# Side-chain swaps in a minibinder for a DUF3168 protein

Our target was a DUF3168 domain-containing protein from Pseudomonadota.

Target sequence: MTNASFALQSAVFAALCADETMQSLVGVPPRLYDAVPPNPVFPYAVLGDGSETNAGTATEESSEHILTLTAWSQNGGHAESKSIADAIRFRLNNATLSLDGHALVDLRFVDCDYARQTDGETYSAKLRFRAVTEPI

Starting minibinder: SSELAEELLEIAEEIQSPSLYGQVAFIIQQEELSDEELKELKEDFEELVEEFKEEYEEYKEEYGDEEAFSYLTNKLMEKLLEKVKEIKEEQ

A model of the two together, with the target as the first chain:
């Protein structure tokens, strides 16, 4: 049985890789990373830190997940990173995804933080989602 | 075929990399490979996964689990795309 966190993350990556808007923004295939390679090509998105917390009751097993994704851009302002964040949010918020060995009960956008880095050239959009999964 | 697609995704799951899984899903969905091409890709991917496992055992001793995993999964993903291009060029 696949770990719930991995099943969720895999389904998210599969959905984003197949998404035409993501392909138009971060390349074909989309530059979506678990760990950023050296000297990455901008723009790209990367899986950030997350958590899995027991959300079960006495009668039902359940997990609550926090999942983060950060879009990185060097295109002269916040517009590109915001566009990537919007595409990610549009595809994932309230999405129905197939997880191996688990049911995705809920997937909700929580917030997004936009920042310009100290180099003055790099812009980020960090998205946070909350998900609830149950074992099948 | 859906059976070959499922087999490819199962191989990707062995590595436990969401980005590799997403790349394999992309290839299945977007590259329009024939059943013969998918069979060839599966064989190539299995070989790449074995190379990954051997290199991972060596690299983690020197660099630790996290660094080895990150470096080697990116290398695997690059090689997989190269194989897809080679398979399509045979047409």
């Amino acid at each position: 049985m696949t770990n719930a966190s991995f099943a969720l993350q895999s389904a998210v990556f599969a959905a984003l890789c197949a998404d035409e808007t993501m392909q138009s923004l971060v390349g074909v295939p989309p530059r979506l990373y678990d760990a950023v390679p050296p000297n990455p090509v901008f723009p790209y998105a990367v899986l950030g830190d997350g958590s899995e917390t027991n959300a079960g009751t006495a009668t039902e097993e359940s997990s609550e997940h926090i999942l983060t994704l950060t879009a990185w851009s060097q295109n002269g302002g916040h517009a590109e990173s915001k566009s990537i964040a919007d595409a990610i949010r549009f595809r994932l918020n309230n999405a129905t995804l197939s997880l191996d060995g688990h049911a995705l009960v809920d997937l909700r956008f929580v917030d997004c933080d936009y920042a310009r880095q100290t180099d003055g050239e790099t812009y980020s959009a960090k998205l946070r989602f909350r998900a609830v999964t149950e074992p099948i | 075929s859906s059976e070959l697609a499922e087999e490819l995704l199962e191989i990707a799951e062995e590595i436990q990399s969401p980005s590799l899984y997403g790349q394999v899903a992309f290839i299945i969905q977007q590259e329009e490979l024939s059943d013969e091409e998918l069979k060839e890709l599966k064989e190539d991917f299995e070989e790449l996964v074995e190379e990954f496992k051997e290199e991972y055992e060596e690299y983690k001793e020197e660099y630790g689990d996290e660094e080895a995993f990150s470096y080697l999964t990116n290398k695997l993903m690059e090689k997989l795309l190269e194989k897809v291009k080679e398979i399509k060029e045979e047409q």

Every structure here was predicted, and every change in binding was computed from those structures rather than measured.

## 1. F26Y+N74D

We begin with F26Y+N74D, which was predicted to bind much worse than the starting design, our first reference. On binder helix 2, Phe26 had rested against the target's Cys17, Val28, Pro29 and Pro30; the more polar tyrosine kept only Cys17 and Pro29. On helix 4, Asp74 lost asparagine's hydrogen bond to the backbone of target Ala35. Either swap could have been responsible.

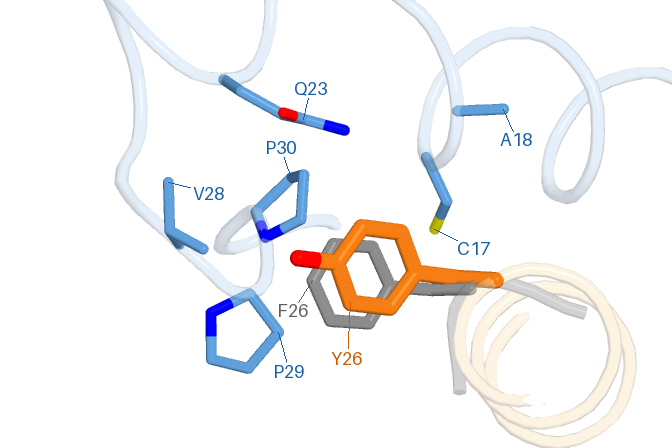
F26Y, with the old side chain gray, the new one orange, and target Cys17, Ala18, Gln23 and Val28 to Pro30 blue. Each close-up shows one of several predicted models, with close polar atoms joined by dashes; the description keeps to bonds found in a majority of the models.

## 2. Q16G+Q30N+N74D

With Q16G+Q30N+N74D, predicted affinity decreased sharply. Glycine removed a binder loop side chain that had leaned on target Phe6, and Asp74 again gave up the bond to target Ala35. Binder position 30, on helix 2, only grazed the target before and after.

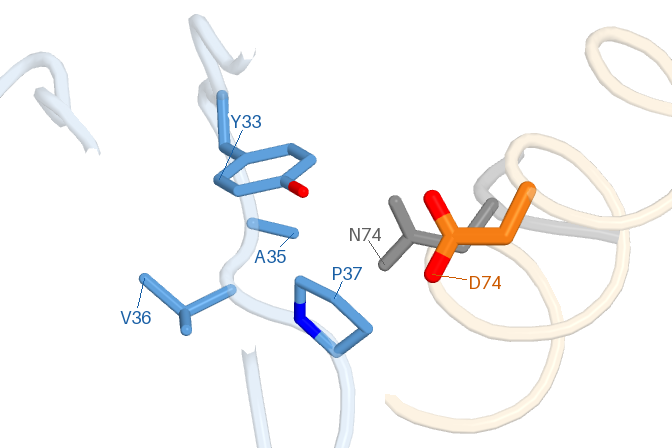
N74D beside target Tyr33, Ala35, Val36 and Pro37.

## 3. F26M

The single swap F26M made predicted binding stronger, and this mutant became the reference. Methionine kept target Cys17 and Pro29 while letting go of Val28 and Pro30, and binder Ser70 gained a hydrogen bond to the backbone of target Val36. Perhaps a flexible, nonpolar chain let the binder settle better than a rigid ring did.

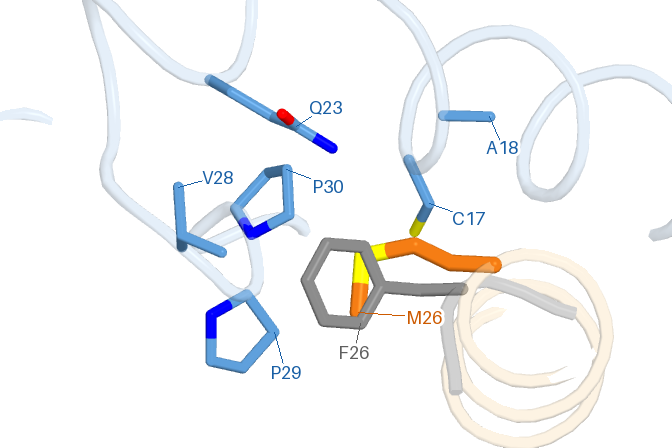
F26M among target Cys17, Val28, Pro29 and Pro30.

## 4. Q16G+Q30D

Predicted binding was far weaker for Q16G+Q30D. In the new reference, binder Gln30 lay against target Ala18 and hydrogen-bonded to both its backbone and target Gln23. Aspartate, shorter and unable to donate a hydrogen bond, kept only the latter link. Gly16 also surrendered the packing against target Phe6, so we have two plausible causes.

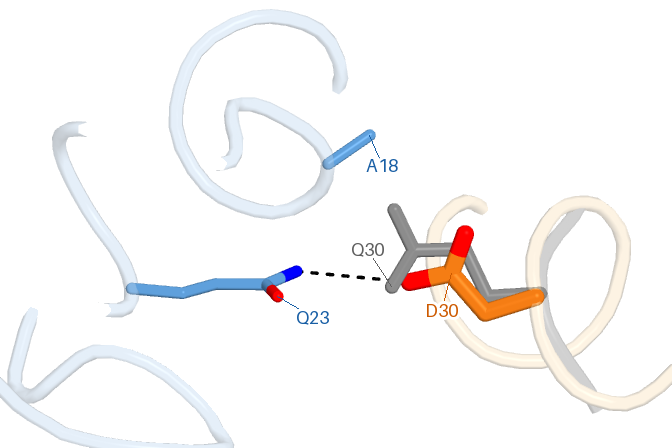
Q30D with target Ala18 and Gln23.

## 5. A25M+M26Y

Next came A25M+M26Y, and a large decrease in predicted affinity. Both helix 2 positions kept their target partners, Ala14 for Met25, and Cys17 and Pro29 for Tyr26. But binder Gln30 lost its hydrogen bonds, suggesting that the added bulk shifted the helix.

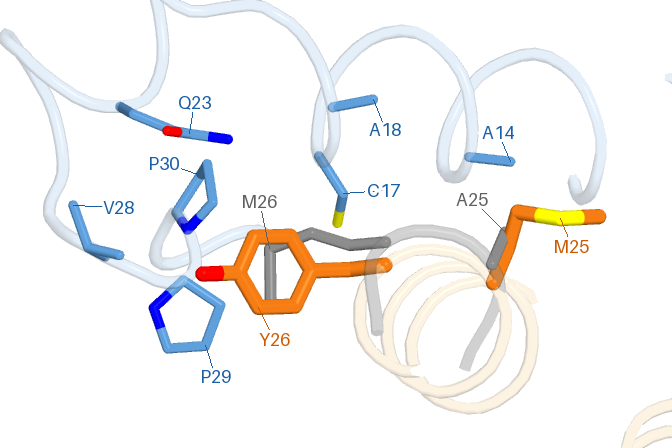
A25M and M26Y near target Ala14, Cys17, Ala18 and Pro29.

## 6. S2H+M26Y

The mutant S2H+M26Y was predicted to bind worse. Binder position 2, on helix 1, had no lasting contact either way. Tyr26 reached target Val28 and Pro30 as well as Cys17 and Pro29, yet binder Gln30 again lost its hydrogen bonds. The ring's wider reach may have come at that neighbor's expense.

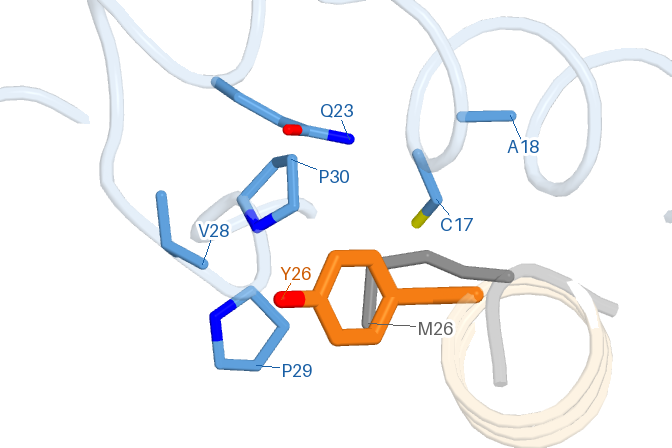
M26Y facing target Cys17, Val28, Pro29 and Pro30.

## 7. S19Q+M26Y

For S19Q+M26Y, predicted binding was much weaker. Early in binder helix 2, Ser19 had sat against target Phe13 and Tyr33 and hydrogen-bonded to Asp34. The longer glutamine kept that packing and bonded to the backbone of target Leu32, Asp34 and Ala35, while binder Tyr26 retained methionine's partners. However, binder Ser17 and Pro18 lost hold of target Asp34, and binder Gln30 lost its bond to target Gln23.

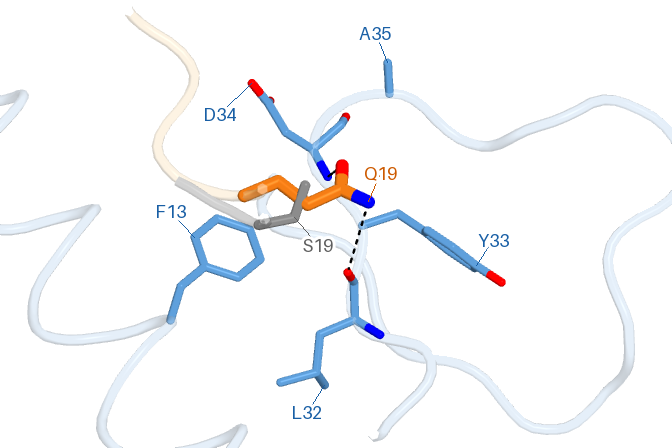
S19Q with target Phe13 and Leu32 to Ala35.

## 8. A25M

On its own, A25M greatly decreased predicted affinity. Binder position 25 still touched target Ala14, and binder Ser19 even gained a backbone hydrogen bond to target Asp34, so the contacts did not explain the loss. One reading is that the space opposite the target helix suited only a small side chain.

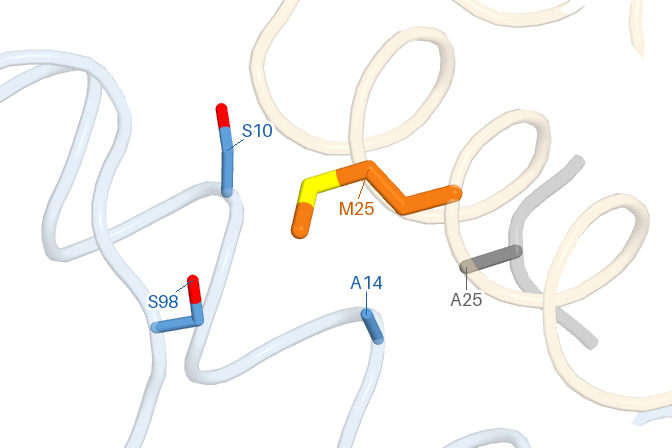
A25M near target Ser10, Ala14 and Ser98.

## 9. S19Q+A25M+Q30D

Combining S19Q+A25M+Q30D gave weaker predicted binding. Binder Gln19 bonded to the backbone of target Leu32 and Asp34, Met25 moved from target Ala14 to Ser10, and Asp30 lost glutamine's hydrogen bonds. Binder Tyr21 replaced Glu13 and Gln16 against target Phe6 and bonded to target Asp100. This rearrangement might be why the loss was milder than with A25M alone.

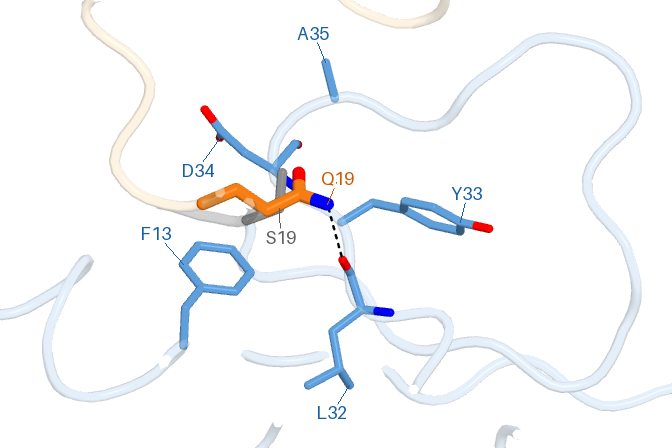
S19Q alongside target Phe13, Leu32, Tyr33 and Asp34.

## 10. Q23F

Q23F was predicted to bind far worse. On binder helix 2, Gln23 had only brushed target Cys17, whereas phenylalanine settled against target Pro29. Other contacts appeared too, including binder Tyr21 on target Phe6. But binder Glu13 and Gln16 came off that same ring, and binder Pro18 left target Asp34. Accommodating the phenylalanine apparently cost more than it returned here.

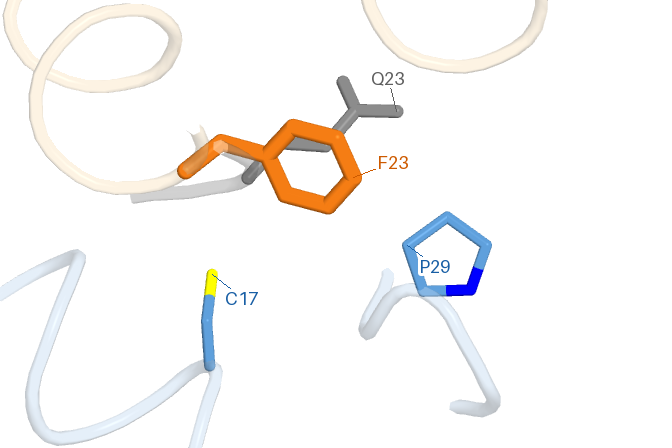
Q23F with target Cys17 and Pro29.

## 11. N74D+L81W

Predicted affinity increased with N74D+L81W, and both helix 4 swaps joined Met26 in the reference. Trp81 offered target Pro29 a broad aromatic face in place of leucine, a pairing that often suits proline, and binder Met26 picked up target Pro30. Asp74 stayed against target Pro37, although the hydrogen bonds from binder positions 74 and 70 disappeared. Tryptophan is a tempting explanation, but neither swap was tested alone.

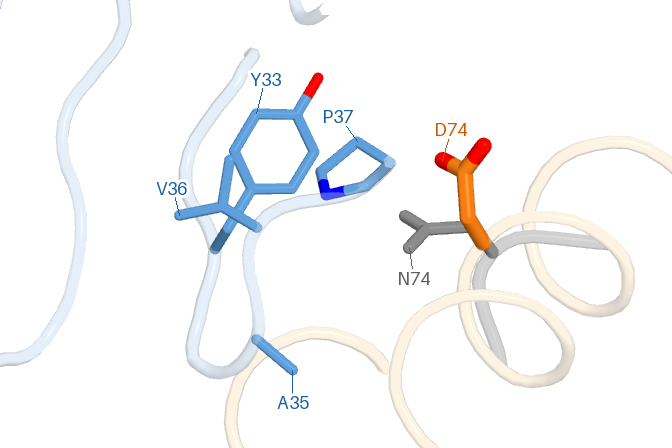
N74D next to target Tyr33 and Ala35 to Pro37.

## 12. S19Q+Q30D+M77V

S19Q+Q30D+M77V left predicted binding much weaker. Binder Gln19 bonded to the backbone of target Asp34, but Asp30 lost the bonds to target Ala18 and Gln23, and binder Met26 slid from target Pro29 to Gln23. Position 77, on binder helix 4, had no persistent contact as methionine or valine, so any effect there was probably indirect.

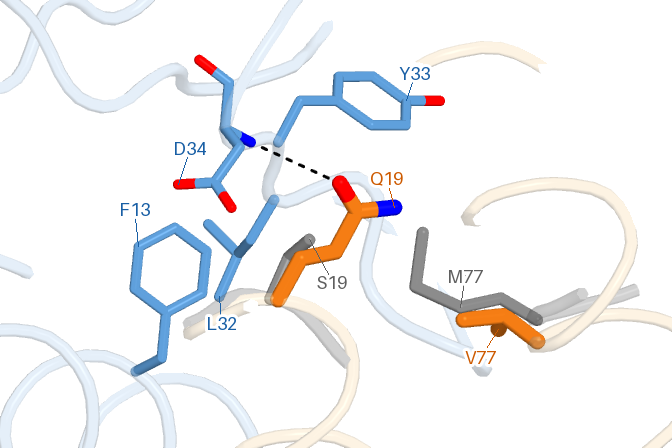
S19Q and M77V, shown with target Phe13 and Leu32 to Asp34.

## 13. E10D+S19Q

The pair E10D+S19Q decreased predicted affinity. Position 10, on binder helix 1, made no sustained contact, though nearby Glu13 lost its packing against target Phe6. Binder Gln19 made a familiar trade: it bonded to the backbone of target Leu32 and Asp34, while binder Ser17 and Pro18 lost their contacts with that aspartate.

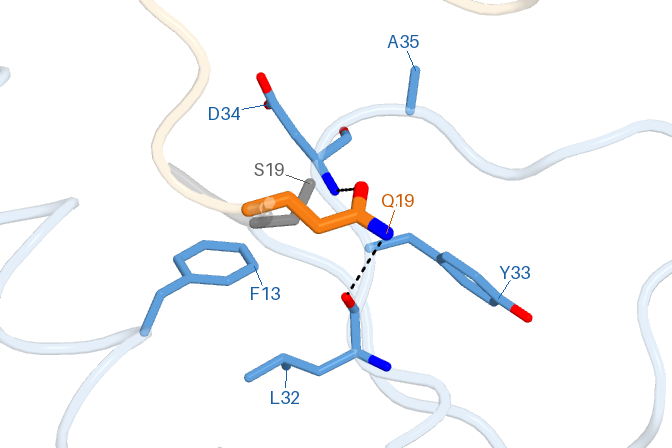
S19Q beside target Phe13, Leu32, Tyr33, Asp34 and Ala35.

## 14. S19Q+Q23F+S70A

S19Q+Q23F+S70A was predicted to bind better and became the reference. Binder Gln19 made the same trade, Phe23 lay against target Pro29 and Pro30, and Ala70, on helix 4, kept serine's contact with target Ala35. Binder Tyr21 took over from Gln16 on target Phe6, while binder Pro18 and Met26 gained target Ser10 and Ala18, respectively.

Notice that Q23F had lost alone, and S19Q in every earlier combination. Perhaps Trp81, now also against target Pro29, helped accommodate the ring, or helix-friendly Ala70 eased the fit. These mutants could not separate the possibilities.

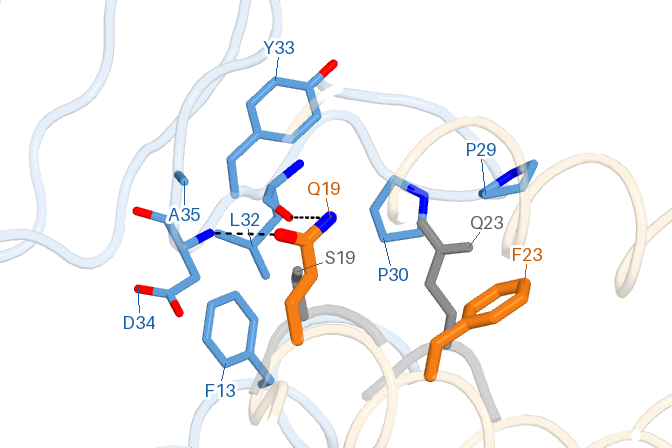
S19Q and Q23F with target Phe13, Pro29, Pro30 and Leu32 to Ala35.

## 15. S17G

With S17G, predicted binding was weaker. This binder loop position only skimmed target Phe6 before and after, so the contacts offered no explanation. Glycine may have loosened the entry to helix 2, the kind of spot where serine often caps a helix.

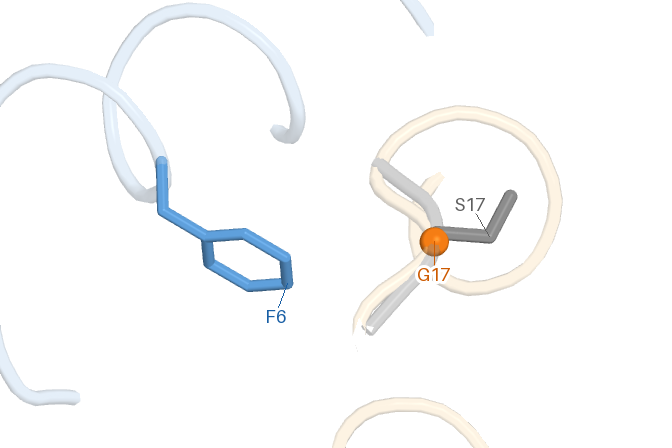
S17G near target Phe6.

## 16. G22A+F23W+Q30A

Predicted affinity decreased steeply for G22A+F23W+Q30A. Along binder helix 2, Ala22 pressed against target Phe13 and Ala14, Trp23 kept target Pro29 and Pro30, and Ala30 abandoned target Ala18 and Gln23. Crowding, lost hydrogen bonds or both could account for the result.

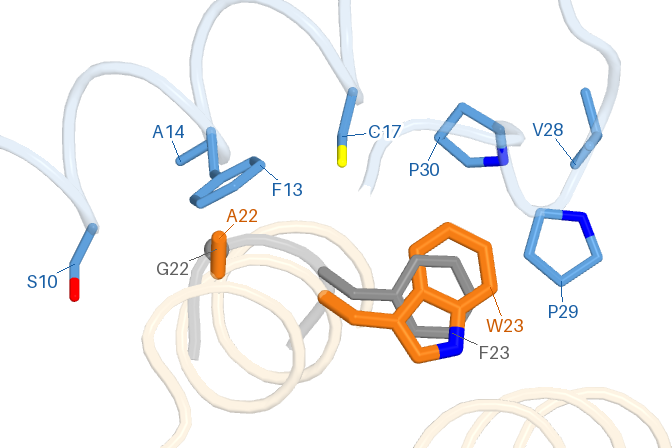
G22A and F23W with target Phe13, Ala14, Pro29 and Pro30.

## What the predictions favored

The best design was mutant 14, carrying S19Q+Q23F+F26M+S70A+N74D+L81W relative to the start. It was predicted to bind much better than the starting design, with a confidently modelled interface.

Final sequence: SSELAEELLEIAEEIQSPQLYGFVAMIIQQEELSDEELKELKEDFEELVEEFKEEYEEYKEEYGDEEAFAYLTDKLMEKLWEKVKEIKEEQ

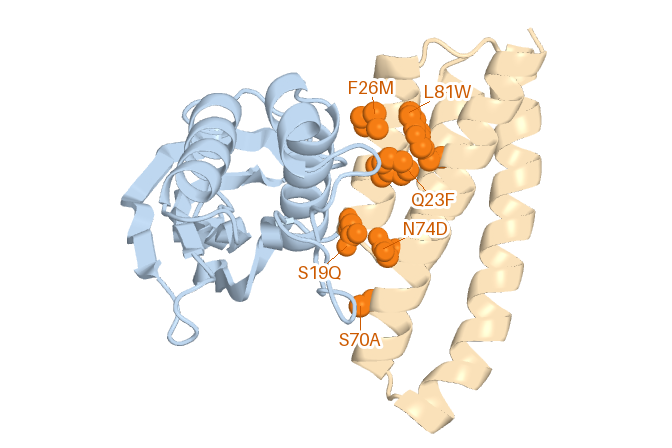
The final complex, with the target pale blue, the binder pale orange and side chains that differ from the start as orange spheres.

So what did this target want? The predictions favored nonpolar cover for its Val28 to Pro30 loop, supplied by binder Phe23, Met77 and Trp81, and a flexible Met26 against target Cys17 and Ala18. The rings of binder Pro18 and Tyr21 covered target Phe6 and Ser10, while the small binder Ala70 met target Ala35.

Long, neutral amides supplied hydrogen bonds at either end of helix 2: binder Gln19 to the backbone of target Leu32 and Asp34, and binder Gln30 to target Ala18 and Gln23. Only F26M improved predicted binding as a lone swap, so the other retained swaps are best treated as sets.

On the binder, the predictions argued against bulk at position 25 and glycine at 17. Tyrosine at 26, glycine at 16 and shorter replacements for Gln30 also lost every time, though always alongside other swaps. Overall, they favored filling out the packing around the target's proline loop while keeping binder positions 22 and 25 small and Gln30 within reach of its partners.